Researcher: The target is the avirulence protein AvrptoB from Pseudomonadota.

Target sequence: GPKLAALDPIASQFSQLRTISKADAESEELGFKDAADHHTDDVTHCLFGGELSLSNPDQQVIGLAGNPTDTSQPYSQEGNKDLAFMDMKKLAQFLAGKPEHPMTRETLNAENIAKYAFRIVP

Starting minibinder: SKELMLEIKAMLNYYLVQMDDAIDDAIEQIKEGKESPEKVKERMLSTIINYIEEFIKQLKVEIA

The predicted pose of the binder on its target:
């Protein structure tokens, strides 16, 4: 697995991320379908594979924007139309090995992750 | 679609990162000299095969 030292700076940022409520994530705009509430073939999957569940205490879900956002503003439907959903741990593992946005290939690291990422809360 | 292709590329890159890390770990283990190189190689290959199988499983979910 990734080196522990490479994970620490990114992991410390995840607790400070702006949040998206479950209701907003499940809205028509974002379309999140929680594994706890839906059949397997209808649930939202992590970008890196696997089902996503907000009720799983061992899993935190990240919504990742394709372009940087204004960190002084909370989530809004008008400003945040398309998010890629993923398991926080898998994103941290990916970035520790390859500090780039998984969809755009732009630099993504502990210094700028807050401009792209939101944590989905129950 | 273009969106699906980009998503598959992101998932592939995730698994490549994991496999690359497994190879780096094996190289370090051989340098440490605590296990035979053959044993380290066998464990590394098993780990890599498991990641490949996981990736294939996820691809099948996408085309189902």
């Amino acid at each position: 697995g990734p080196k522990l030292a490479a994970l620490d700076p990114i992991a410390s940022q995840f607790s400070q991320l702006r949040t998206i409520s479950k209701a907003d994530a499940e809205s028509e705009e974002l379309g999140f379908k929680d594994a706890a509430d839906h059949h397997t073939d209808d649930v939202t999957h992590c970008l890196f594979g696997g089902e996503l569940s907000l009720s799983n205490p061992d899993q935190q879900v990240i919504g990742l924007a394709g372009n940087p956002t204004d960190t002084s503003q909370p989530y809004s439907q008008e400003g945040n139309k398309d998010l890629a959903f993923m398991d926080m741990k898998k994103l941290a593992q990916f970035l520790a090995g390859k500090p780039e946005h998984p969809m755009t290939r732009e630099t993504l690291n502990a210094e700028n992750i807050a401009k792209y990422a939101f944590r989905i809360v129950p | 679609s273009k969106e699906l292709m980009l998503e598959i590329k992101a998932m592939l890159n995730y698994y490549l990162v994991q496999m690359d890390d497994a190879i780096d770990d094996a190289i370090e283990q051989i340098k440490e000299g605590k296990e035979s190189p053959e044993k380290v190689k066998e464990r590394m290959l098993s780990t890599i095969i498991n990641y490949i199988e996981e990736f294939i499983k996820q691809l099948k979910v996408e085309i189902a």

Modeller: All structures and outcomes here are computed predictions, with nothing measured in a lab.

Researcher: What does D25S do to the binder?

Modeller: Predicted binding is reduced, so the starting design stays. Asp25, in the binder's first helix, hydrogen bonds to the backbone of target Gly1. With serine there, the binder cannot be placed reliably. The shorter, uncharged side chain may be unable to keep that bond.

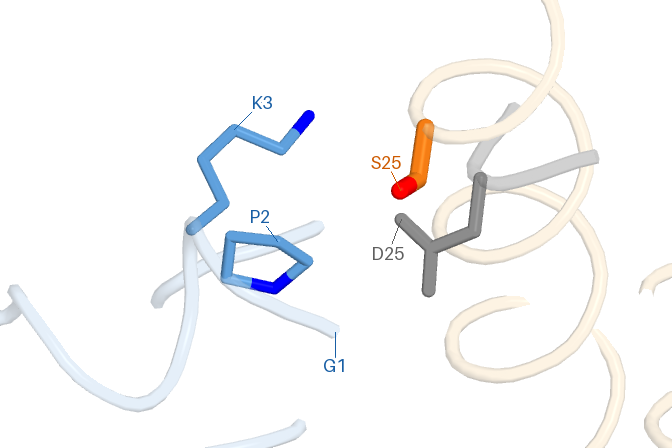
D25S near target Gly1, Pro2 and Lys3, with the old side chain gray, the new one orange and target residues blue. Here and below, any dashes link polar atoms that lie close in one sampled model; the text goes by what most predictions agree on, which may be fewer bonds.

Researcher: And A10V?

Modeller: It brings a large predicted loss and is dropped. Binder Ala10 nestles against target Leu47 and Pro102, while the valine variant has no dependable docking arrangement. A side chain that branches next to the backbone may fit poorly here, and valine also favors helices less than alanine does.

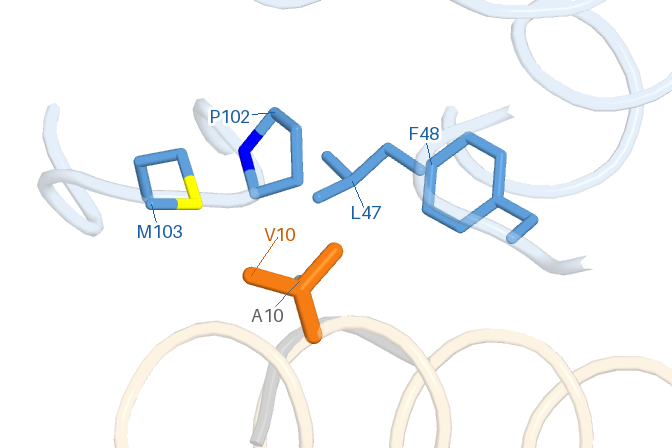
A10V laid onto the earlier design's pose, with target Leu47, Phe48, Pro102 and Met103.

Researcher: What about D25H?

Modeller: Predicted affinity falls sharply, and Asp25 stays. The binder's placement is again uncertain. Both serine and histidine remove the carboxylate that bonds to target Gly1, which suggests that this acidic group matters.

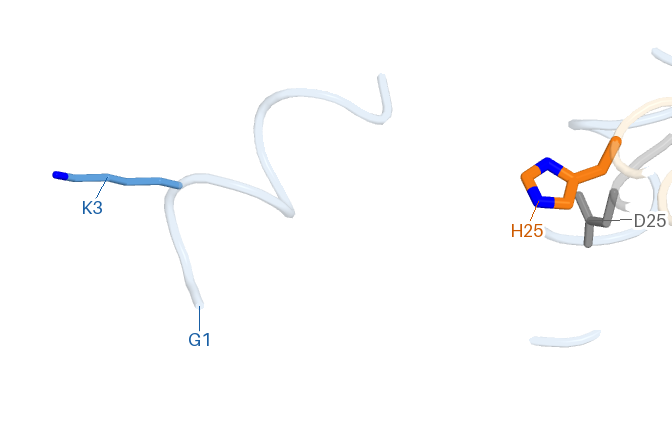
D25H beside target Gly1 and Lys3.

Researcher: How does V17G fare?

Modeller: It underperforms badly in silico and is set aside. Binder Val17 rests against target Phe94 and Lys98, and the glycine variant gives no trustworthy complex. Glycine removes the nonpolar side chain and tends to loosen helices, so either effect could contribute.

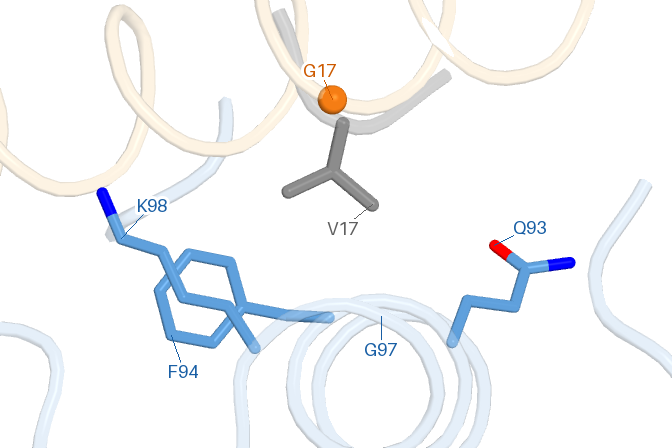
V17G laid onto the earlier design's pose, with target Gln93, Phe94, Gly97 and Lys98.

Researcher: What happens with K9R?

Modeller: Predicted binding is improved, making this the best design so far. Binder Lys9 sits near target Arg105, positive beside positive. Arg9 keeps that like charge but also lies against Arg105. Flat guanidinium groups can stack despite their charge, so the added contact may explain the gain, even though binder Val61 loses touch with target His45.

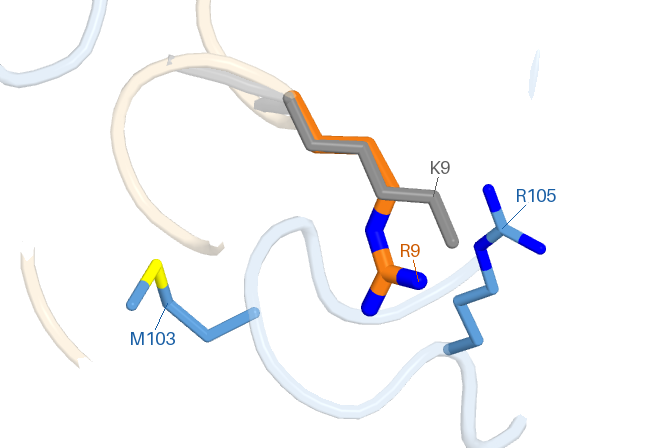
K9R near target Met103 and Arg105.

Researcher: From there, what does R9Q+Y14I do?

Modeller: The pair is predicted to weaken binding greatly, and neither substitution is kept. It removes binder Arg9, which meets target Arg105, and binder Tyr14, which contacts target Phe48, Lys90 and Phe94 and hydrogen bonds to Gln93. The new complex is too uncertain to read. Isoleucine has neither tyrosine's ring nor its hydroxyl, a plausible cause, but the two effects cannot be separated.

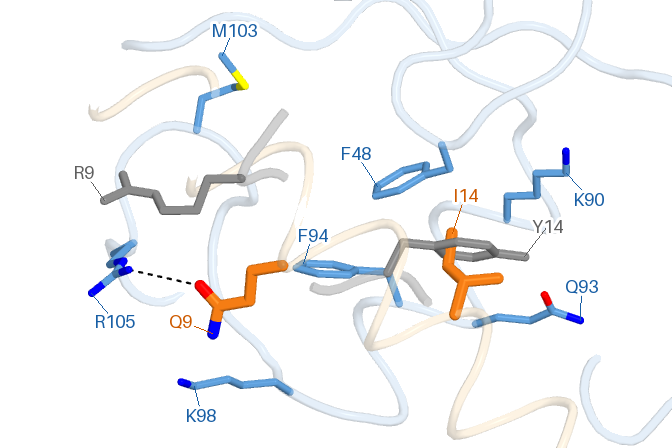
R9Q+Y14I with target Phe48, Lys90, Gln93, Phe94 and Arg105.

Researcher: And E3R+Q58N?

Modeller: That gives a predicted gain, and both substitutions are carried forward. Binder Glu3 only grazes target Met103, whereas Arg3 hydrogen bonds to the backbone of target Leu83. On the binder's second helix, Asn58 sits against target Gly49 as Gln58 does, and Val61 regains target His45. Arginine's long reach and hydrogen bond donors may help, though neither substitution is tested alone.

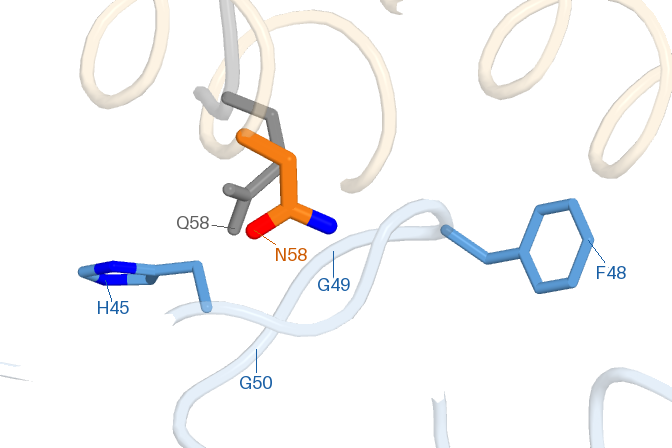
Q58N beside target His45, Phe48, Gly49 and Gly50.

Researcher: How about R3L+M11E?

Modeller: Predicted affinity falls steeply, so the best design so far is retained. Binder Leu3 cannot make the side-chain hydrogen bond to target Leu83 and merely brushes Met103. Binder Glu11 still meets target Phe48, but puts a charge against a ring that probably prefers nonpolar methionine. Either substitution could be costly.

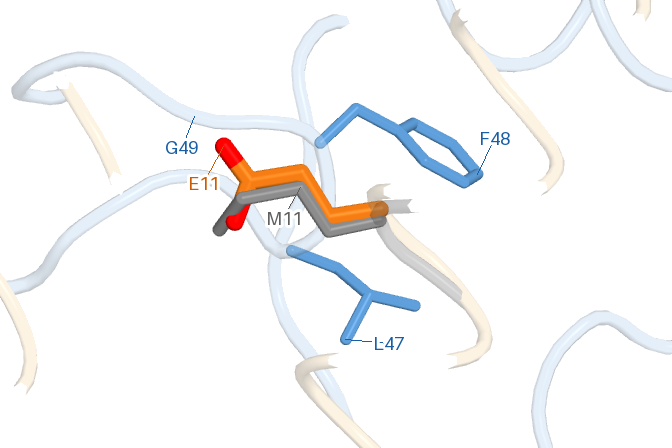
M11E with target Leu47, Phe48 and Gly49.

Researcher: What does N13S do?

Modeller: Predicted binding is essentially unchanged, and Asn13 stays. Both side chains contact target Phe94, so a smaller polar residue seems tolerated. Binder Val17 loses its contact with target Lys98 at no evident cost.

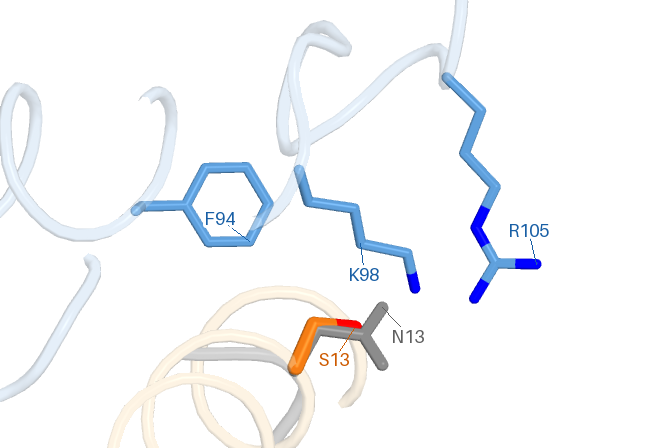
N13S near target Phe94, Lys98 and Arg105.

Researcher: And N58Y?

Modeller: There is a large predicted loss, so Asn58 remains. Asparagine lies against target Gly49, while tyrosine finds no consistent partner. Binder Val17 also parts from target Lys98, and binder Val61 from target His45. The bulky ring may not fit beside this glycine-containing loop as the amide side chains do.

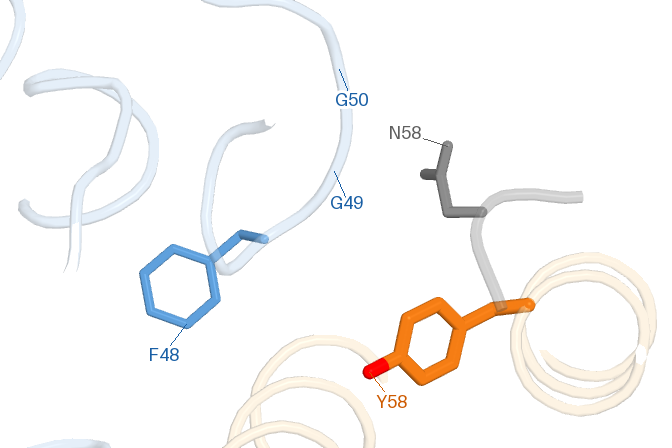
N58Y beside target Phe48, Gly49 and Gly50.

Researcher: What comes of L6I+E7W?

Modeller: Predicted binding is greatly reduced, and the pair is discarded. Binder Leu6 and Glu7 both lean on target Met103, and Glu7 also meets target Leu47. The variant has no reliable bound position. Altered branching or tryptophan's bulk could disturb that fit, but neither can be singled out.

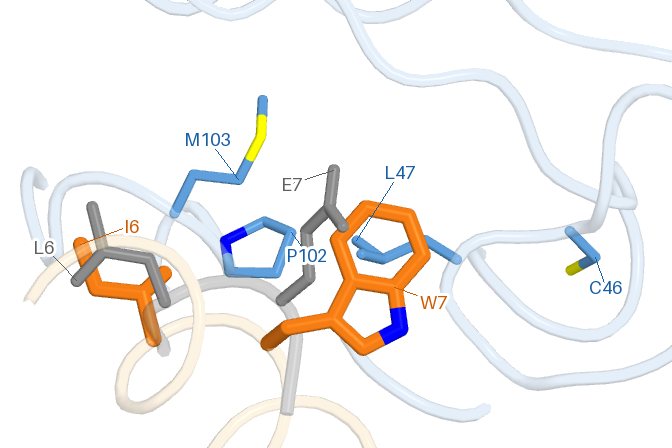
L6I+E7W with target Cys46, Leu47, Pro102 and Met103.

Researcher: How does Y15Q compare?

Modeller: It underperforms in silico and is not kept. Binder Tyr15 makes only glancing contact with target Phe48, and Gln15 makes no lasting contact at all. Binder Met11 loses Phe48 too, so the tyrosine may help hold its neighbor in place.

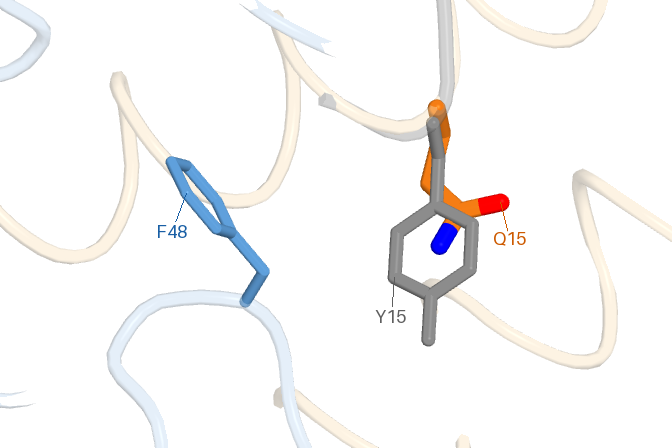
Y15Q near target Phe48.

Researcher: What about N13D+E62K?

Modeller: Predicted affinity rises, and this becomes the best design so far. Binder Asp13 keeps asparagine's contact with target Phe94 and adds salt bridges to Lys98 and Arg105, while binder Val17 loses target Lys98. Binder position 62 has no stable target partner as either glutamate or lysine. An acid between two basic residues is the likelier explanation, although the substitutions are not tested separately.

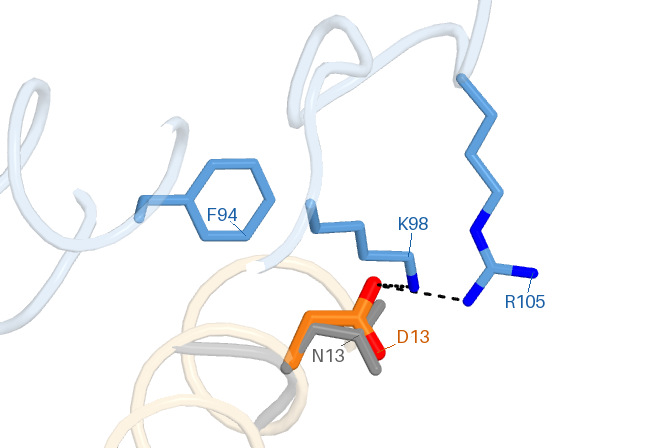
N13D with target Phe94, Lys98 and Arg105.

Researcher: And A10I+D24I?

Modeller: This variant is predicted to weaken binding and is dropped. Binder Ile10 keeps target Leu47 and Pro102 and also reaches Phe48 and Met103. At binder position 24, aspartate's salt bridge to target Lys3 gives way to isoleucine's contact with Pro2. Binder Val17 regains target Lys98, and binder Glu54 forms a salt bridge with target Lys90. However, binder Arg3, Leu6 and Glu7 lose their respective contacts with target Leu83, Met103 and Leu47. Extra bulk at position 10 may displace the start of the helix, consistent with A10V, but the missing Lys3 bridge could matter as well.

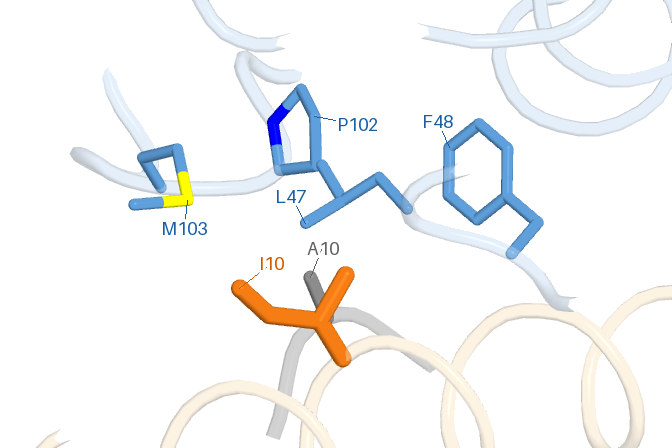
A10I among target Leu47, Phe48, Pro102 and Met103.

Researcher: What does R9M+Y15H do?

Modeller: The result is a predicted loss, so Arg9 and Tyr15 stay. Binder Met9 removes the like charge beside target Arg105 but hardly reaches that residue. Binder His15 skims target Phe48 much as tyrosine does, and binder Arg3 loses its bond to target Leu83. Relieving the charge pairing seems insufficient to offset what these substitutions give up together.

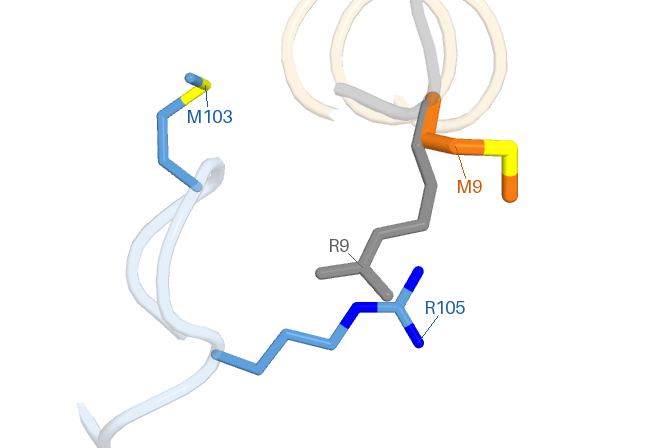
R9M near target Met103 and Arg105.

Researcher: And M11L?

Modeller: Predicted affinity holds about level, so Met11 is retained. Leucine contacts target Phe48 as methionine does, suggesting that either nonpolar side chain serves. Binder Arg9 and Lys62 gain hydrogen bonds to the backbones of target Met103 and Leu47, respectively, but these bring no clear benefit.

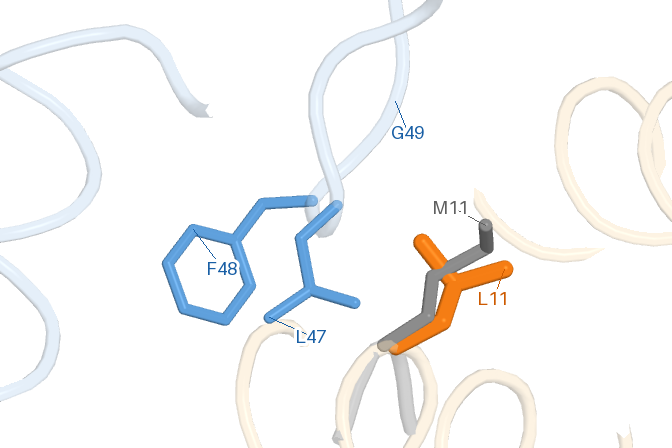
M11L beside target Leu47, Phe48 and Gly49.

Researcher: Which design is best overall?

Modeller: The one carrying E3R+K9R+N13D+Q58N+E62K. It far outperforms the starting design in silico, and its interface is predicted with confidence.

Its sequence: SKRLMLEIRAMLDYYLVQMDDAIDDAIEQIKEGKESPEKVKERMLSTIINYIEEFIKNLKVKIA

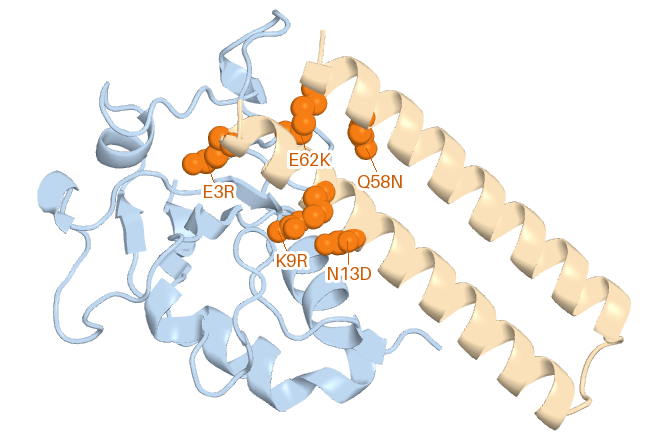
The whole final complex, with the target pale blue, the binder pale orange and side chains that differ from the start as orange spheres.

Researcher: So what does this target want from a binder?

Modeller: The predictions favor a helix laid across the target's nonpolar Leu47, Phe48, Phe94, Pro102 and Met103. On the binder, that means small Ala10, nonpolar methionine or leucine at 11, and Tyr14, which offers a ring and a hydrogen bond to target Gln93. Binder Leu6, Glu7, Tyr15 and Val17 flank this core, with Val17 ending up against target Gly97.

Around the core, the favored binder side chains are charged. Arg3 reaches the backbone of target Leu83, Arg9 lies against target Arg105, Asp13 bridges target Lys98 and Arg105, and Asp24 pairs with target Lys3. Aspartate is also preferred at 25, although its starting contact is absent from the final interface. The second helix sets compact Asn58 against target Gly49 and Val61 against target His45.

The predictions disfavor valine at 10, glycine at 17, glutamine at 15, serine or histidine at 25, and tyrosine at 58. With less certainty, because the evidence comes from paired substitutions, they also argue against isoleucine at 10, a negative charge at 11, tryptophan at 7 and giving up the ring at 14.